Reshaping a minibinder for a bacterial response regulator

The target is a bacterial response regulator, or possibly one domain of it: MKARLLLIDDEEQFVEALSERLSMRDYDVTTSLTGEDAIEKITNYNFDVVILDVRLPGIEGPEILREIKSVKPLIEVIMLTGQGTVEMAIEGMKLGAFDFLMKPCETEDLTAKIDKAHDRKAEQEDRIRTAKISHSTSSPRSVLNDI

The starting minibinder has 83 residues: SPPPSYEQIEKALESFLKHAKYFTPEQRPKLLELLASQYGVPLEYLPEDLVSAVKGGAELEELEEAIEEIKEELRRLREEEAQ

Predicted complex (target, then binder):
């Protein structure tokens, strides 16, 4: 199953073009032109991977990332950054973003990162599910020592 | 394109070391690449031993020592060019 995506960028023509390219690759794409709209959608709908421009009017990318992780901790975030915003992308990585890309980027580079982020989310969901099963039956000792 | 200056290389490595403690060993190769790019330093101009150590998950203390040695060599090379 392809990832459910939220694409957040204030440049309407860029958002529309990238959304079409990702949809042609069978991703489920939702778009937001502002941080406020994005947070509302994340609160009310389920996404796997967020693609976030680091510079948005009003609320900037690192703050939006903080909000996303506060509301939905398992969502993976990929940041898009330009030459003048690399430090904000690094701040996002410190806050738990999955990865980032420089704009302009090839769609294939972005989809490779989306798929890896989706895999990490799925792995984390499996670990949580497995931990709940192990806790309810018995507590395996030293599981961490065997990994 | 022209090779990066010794100052660009030094700034890239200093920035990497400043931030590396906030990242896992697995994330550090990407951090190095992006900070080097920000300072105009293609990855092939960084010492191969450093790049290999970062990719291999070397401990931060080892990276600090390696980078200090590289900074000394860059200072020496700048002095030789001024002659």
């Amino acid at each position: 199953m392809k990832a459910r995506l939220l694409l957040i960028d204030d440049e309407e023509q860029f958002v529309e073009a990238l959304s079409e390219r990702l949809s042609m690759r069978d991703y489920d794409v939702t778009t937001s032109l502002t941080g406020e709209d994005a947070i509302e959608k994340i609160t009310n709908y389920n996404f796997d991977v967020v693609i976030l421009d680091v510079r948005l009017p009003g609320i900037e990318g690192p703050e939006i990332l903080r909000e996303i992780k506060s509301v939905k901790p398992l969502i993976e975030v990929i940041m898009l950054t330009g030459q003048g915003t690399v430090e904000m992308a690094i701040e996002g990585m410190k806050l738990g973003a999955f990865d980032f890309l420089m704009k302009p980027c090839e769609t294939e580079d972005l989809t490779a990162k989306i798929d890896k982020a989706h895999d990490r989310k799925a792995e984390q969901e499996d670990r949580i599910r497995t931990a709940k099963i192990s806790h309810s039956t018995s507590s395996p000792r030293s599981v961490l020592n065997d990994i | 394109s022209p090779p990066p200056s010794y100052e660009q290389i030094e700034k890239a490595l200093e920035s990497f070391l400043k931030h590396a403690k906030y990242f896992t060993p697995e994330q550090r190769p990407k951090l190095l690449e992006l900070l080097a790019s920000q300072y105009g330093v293609p990855l092939e101009y960084l010492p191969e031993d450093l790049v290999s150590a970062v990719k291999g998950g070397a401990e931060l203390e080892e990276l600090e020592e390696a980078i200090e040695e590289i900074k000394e060599e860059l200072r020496r090379l700048r002095e030789e060019e001024a002659q």

Every structure and binding outcome described here comes from computation, not from experiment.

What happens when the binder's second helix takes three swaps, Q27N, K30L and Q38Y? The starting design has no reliable placement on the target, so the old residues have no contacts to describe. The calculation favors this variant, which becomes the reference, the design that new variants are built on and compared with.

Binder N27 hydrogen-bonds to target D99 and the backbone of F100, while L30 rests on the target's F100, L101 and M102. Binder Y38 lies against target V86 and E87, hydrogen-bonding to the latter. Trading a charged lysine for leucine plausibly suits that hydrophobic strand, though no single swap can take the credit.

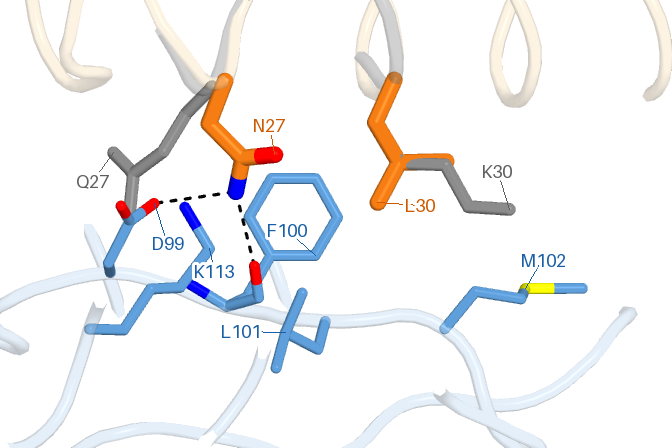
Q27N and K30L near target D99, F100, L101 and M102, with the old binder overlaid on the new pose, old side chains gray, new ones orange and target residues blue. Here and below, any dashes link polar atoms that lie close in one sampled model; the text counts only contacts that most of the models share.

How about L17A with L34M? Binder L17, in the first helix, has no lasting contact with the target, while L34, in the second, touches target V86, F100 and M102. The pair is favored and carried forward in a new reference. M34 keeps those partners and adds target T81. Methionine's longer, flexible chain may fit this patch better, but an indirect contribution from L17A remains possible.

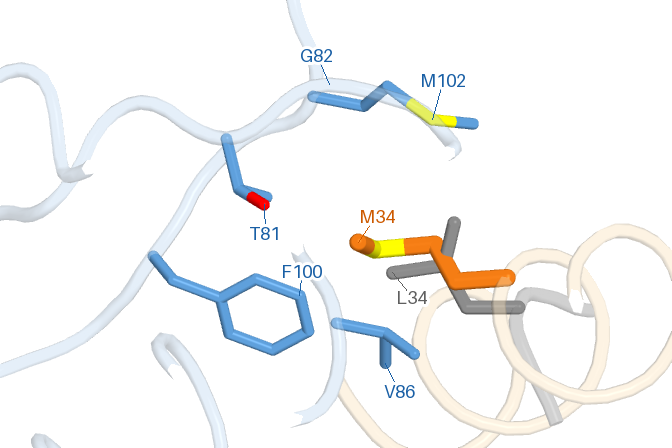
L34M among target T81, V86, F100 and M102.

Does combining H19V, E33F and M34S help? H19, in the binder's first helix, touches target I90, E33 has no steady partner, and M34 fills the patch just described. The calculation strongly disfavors the variant and cannot place it with confidence. Small, polar serine probably leaves the hydrophobic patch uncovered, although the other swaps may share the blame.

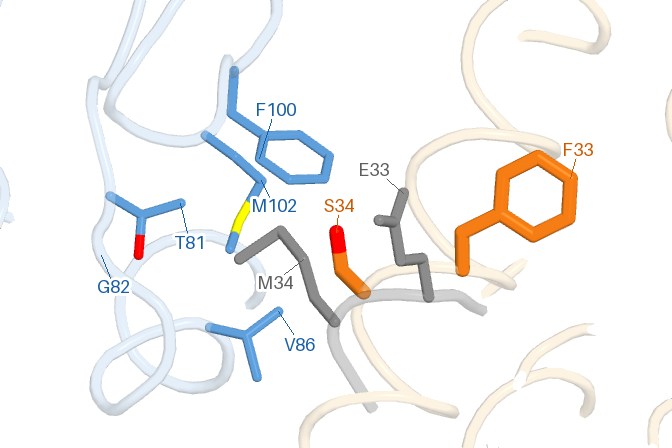
M34S and E33F with target T81, V86, F100 and M102.

What do the loop swaps F23L and Y45F do? Binder F23 sits against target I90, M93 and F100, whereas Y45 makes no persistent contact. This variant is heavily disfavored, and no dependable pose emerges. F23L is the likelier cause, since leucine is hydrophobic but lacks the broad ring that spans those target side chains.

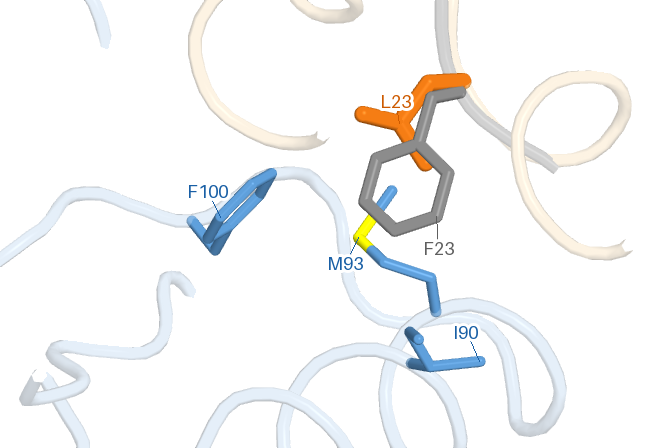
F23L overlaid on the reference pose, beside target I90, M93 and F100.

How does the binder respond to H19K, F23W and N27M? H19 and F23 both touch target I90, and N27 hydrogen-bonds to target D99 and F100. The combination is disfavored by a wide margin, with no clear docking position. Methionine cannot reproduce asparagine's hydrogen bonds, tryptophan may be too bulky, and lysine brings charge near a hydrophobic residue. Any of these could matter.

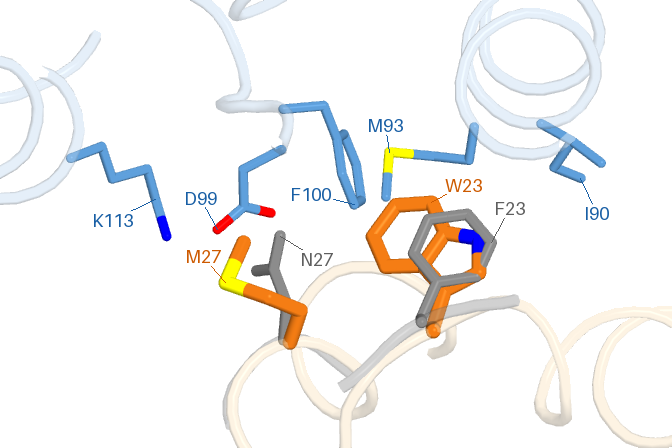
F23W and N27M on the reference pose, with target I90, M93, D99 and F100.

What if H19V is paired with L31F? Binder H19 and L31 reach target I90 from the first and second helices, respectively. The calculation disfavors the pair. V19 still touches I90, and F31 touches both I90 and target F100, but binder L35 loses its contact with target V86. With a gain in one place and a loss in another, the contacts do not reveal which swap is responsible.

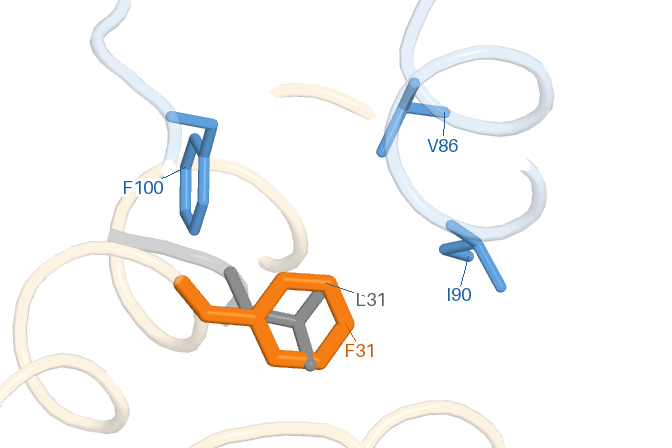
L31F beside target V86, I90 and F100.

Is the binder better off with N27V and L31W? In the reference, N27 bonds to the target strand at D99 and F100, and L31 leans on target I90. The variant is strongly disfavored, and its placement becomes uncertain. Valine has no side-chain group for hydrogen bonding, and tryptophan's double ring may crowd the interface.

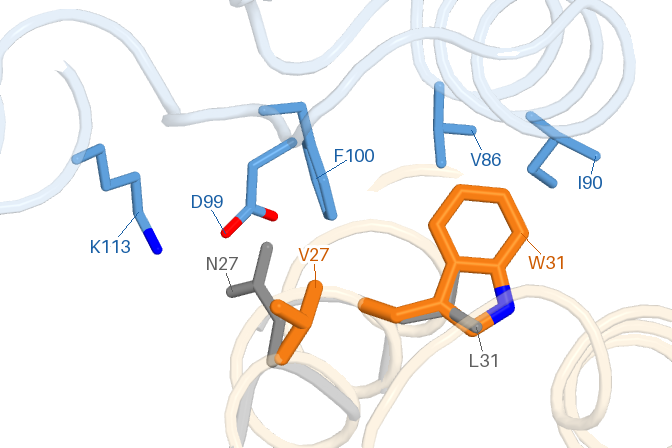
L31W and N27V superimposed on the reference pose, near target V86, I90, D99 and F100.

What does L35F do alone? This leucine in the binder's second helix touches target V86. The single swap is sharply disfavored by the calculation, leaving no convincing complex. Here the cause is isolated, and a reasonable inference is that position 35 lacks room for a rigid aromatic ring.

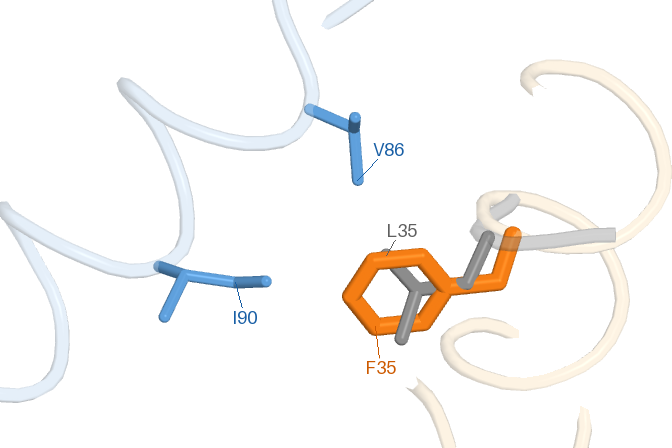
L35F with target V86 and I90.

How do Y22H and M34F fare together? Y22, in the binder's first helix, lies against target M93 and K94, and M34 contacts target T81, V86, F100 and M102. They are heavily disfavored, and the binder finds no settled position. Phenylalanine may be too rigid for a space that methionine can bend into, while histidine offers less packing surface than tyrosine.

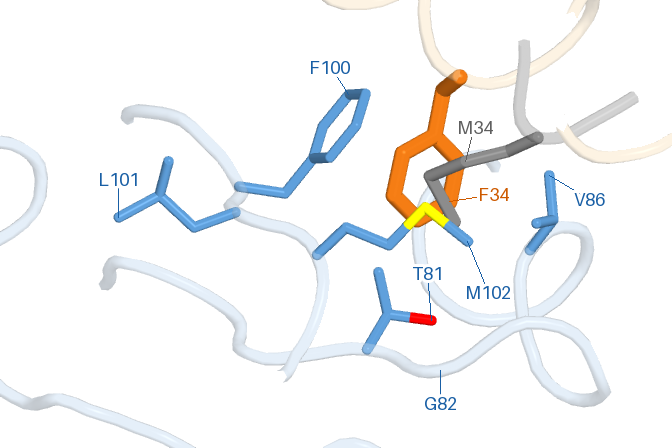
M34F amid target T81, V86, F100 and M102.

What comes of combining F23L with L30K, a return to the starting lysine? Both old residues touch target F100, with F23 also on target I90 and M93, and L30 on target L101 and M102. The calculation strongly disfavors this variant and yields no trustworthy pose. Burying a charge against that strand is probably costly. Still, both variants containing F23L lose their pose, so lysine cannot be singled out.

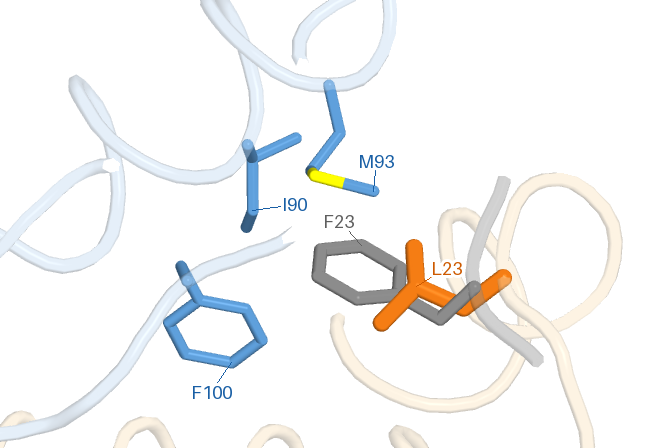
F23L placed on the reference pose, near target I90, M93 and F100.

What about L30A, L31R and S37T, all in the binder's second helix? L30 covers the target strand from F100 to M102, L31 touches target I90, and S37 hydrogen-bonds to target Q83. The trio is greatly disfavored, with no reliable arrangement of the two proteins. Shrinking one leucine and replacing its neighbor with a charged residue likely undermines the hydrophobic face. Threonine's part is unknown.

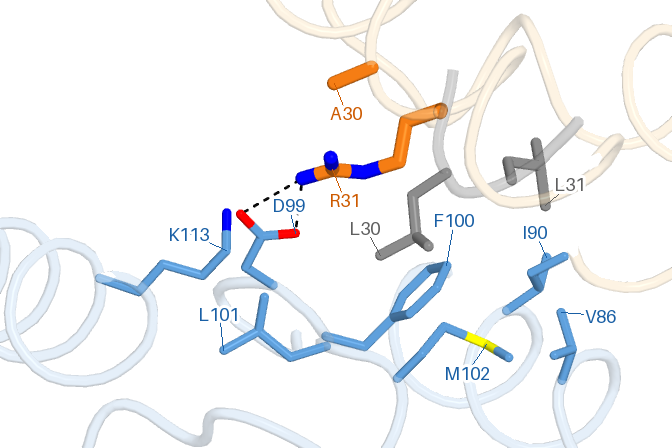
L31R and L30A with target I90, F100, L101 and M102.

Where do Y22F, F23Y and N27E lead? Binder Y22 and F23 share target M93, and N27 hydrogen-bonds to target D99. This set is strongly disfavored by the calculation, and no firm pose results. Glutamate could repel the negatively charged D99, and the hydroxyl added at position 23 may sit poorly among hydrophobic neighbors. The effect of removing a hydroxyl at position 22 cannot be separated out.

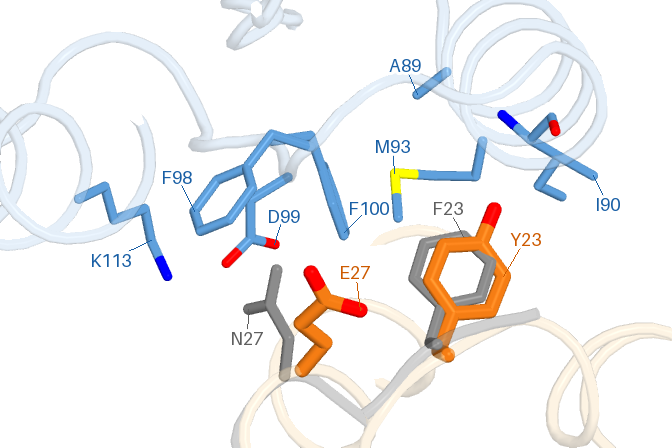
F23Y and N27E laid over the reference pose, with target I90, M93, D99 and F100.

Do the charged swaps Y22D and L30R suit this surface? Y22 contacts target M93 and K94, while L30 contacts target F100, L101 and M102. The variant is disfavored. It adopts a different pose, in which D22 forms a salt bridge with K94 and R30 only grazes target F98 and D99. The new charge pair apparently fails to make up for the lost hydrophobic packing.

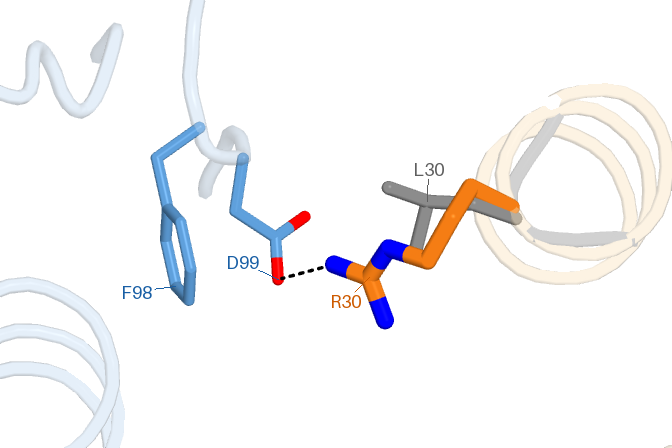
L30R near target F98 and D99, with the old binder overlaid on the new pose.

What follows from Y22R, F23D and Y38S? Between them, these aromatic binder residues cover target V86, E87, I90, M93, K94 and F100. The calculation heavily disfavors their replacement and cannot dock the variant convincingly. Removing three rings probably strips away too much packing surface, and arginine may also repel target K94.

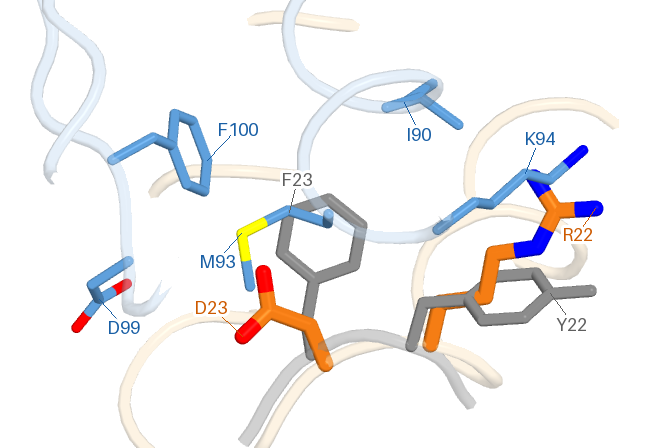
F23D and Y22R on the reference pose, beside target I90, M93, K94 and F100.

And Y22D by itself? The binder gives up only the tyrosine that rests on target M93 and K94. This swap is disfavored. D22 again makes a salt bridge with K94 but does not touch M93, and the pose shifts. Binder F23, L30 and M34 pick up target K94, M93 and A89, respectively, yet F23 and N27 stop packing against target F100, and N27 loses its hydrogen bond to target D99. The salt bridge seems to come at the expense of better alignment elsewhere.

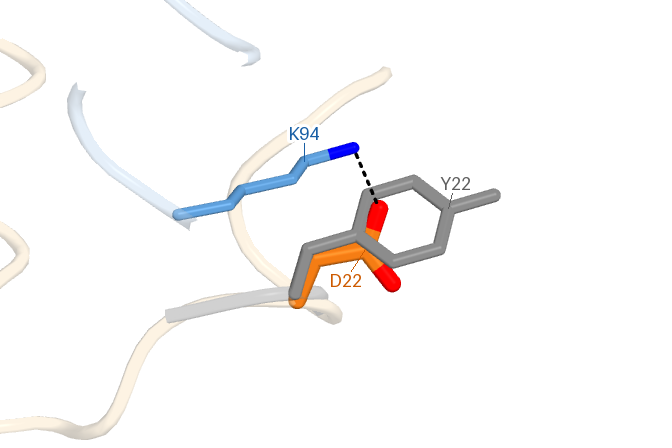
Y22D and target K94, with the old binder superimposed on the new pose.

What if hydrophobic residues are exchanged for one another, as in F23I, L30M and M34L? All three original side chains gather around target F100, and the latter two also reach target M102. The calculation disfavors the exchange.

In the shifted pose, I23 touches only target K94, M30 meets target M93, F98, D99 and F100, and L34 meets target V86, A89, M93 and F100. Binder L31 gains target M93, but N27 loses its bond to target D99 and its packing on F100, and L35 leaves target V86. None of the new side chains reaches M102, which suggests that shape matters alongside hydrophobicity.

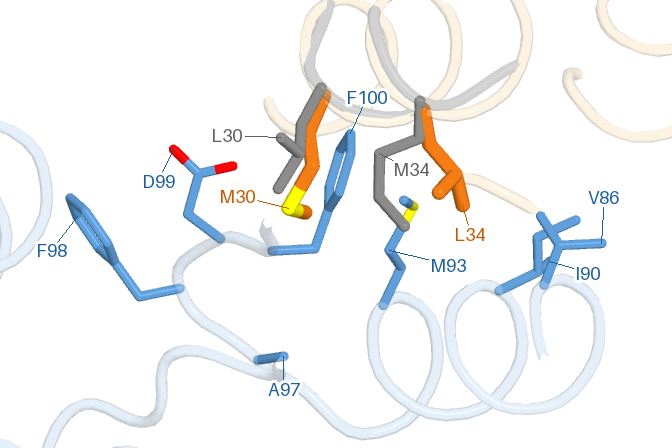
M34L and L30M with target V86, M93, F98, D99 and F100, the old binder laid over the new pose.

How does L31F do on its own? The binder's leucine touches target I90. This swap is favored by the calculation and joins the reference. F31 keeps I90 and adds target F100, while binder M34 gains target A89 and Y38 stops packing against target E87. The ring probably helps by bridging two hydrophobic target residues. Since the same swap is disfavored when paired with H19V, that earlier result points to the loss of histidine, even though valine also touches I90.

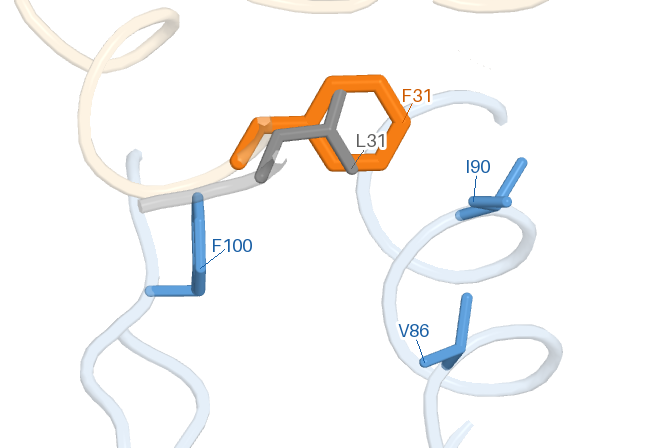
L31F among target V86, I90 and F100.

The best design overall carries L17A, Q27N, K30L, L31F, L34M and Q38Y. It is strongly favored over the start and has a confidently predicted interface. Its sequence is: SPPPSYEQIEKALESFAKHAKYFTPENRPLFLEMLASYYGVPLEYLPEDLVSAVKGGAELEELEEAIEEIKEELRRLREEEAQ

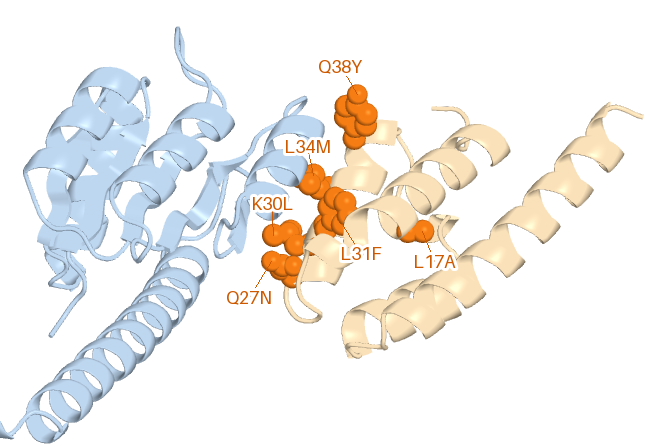
The whole final complex, with the target pale blue, the binder pale orange and the side chains that differ from the start as orange spheres.

The predictions favor a binder that covers the hydrophobic surface formed by the target's helical V86, A89, I90 and M93 and its strand residues F100, L101 and M102. Four binder side chains converge on target F100: phenylalanines at 23 and 31, which also touch I90, leucine at 30 along the strand, and a flexible methionine at 34 that reaches V86, A89 and M102. Of these, only F31 has its benefit isolated by a single swap.

Around that core, the favored binder has asparagine at 27 to hydrogen-bond with target D99, tyrosine at 22 across target M93 and K94, histidine at 19 on target I90, and tyrosine at 38 on target V86. It also keeps leucine at 35.

The clearest things to avoid in the binder are phenylalanine at 35, aspartate at 22 and, alongside F31, valine at 19. Variants with several swaps also argue, less directly, against replacing F23 or N27 and against putting small or charged residues in the core. What the predictions reward is a closely fitted hydrophobic face with a hydrogen bond at its edge, and extra bulk only where there appears to be room.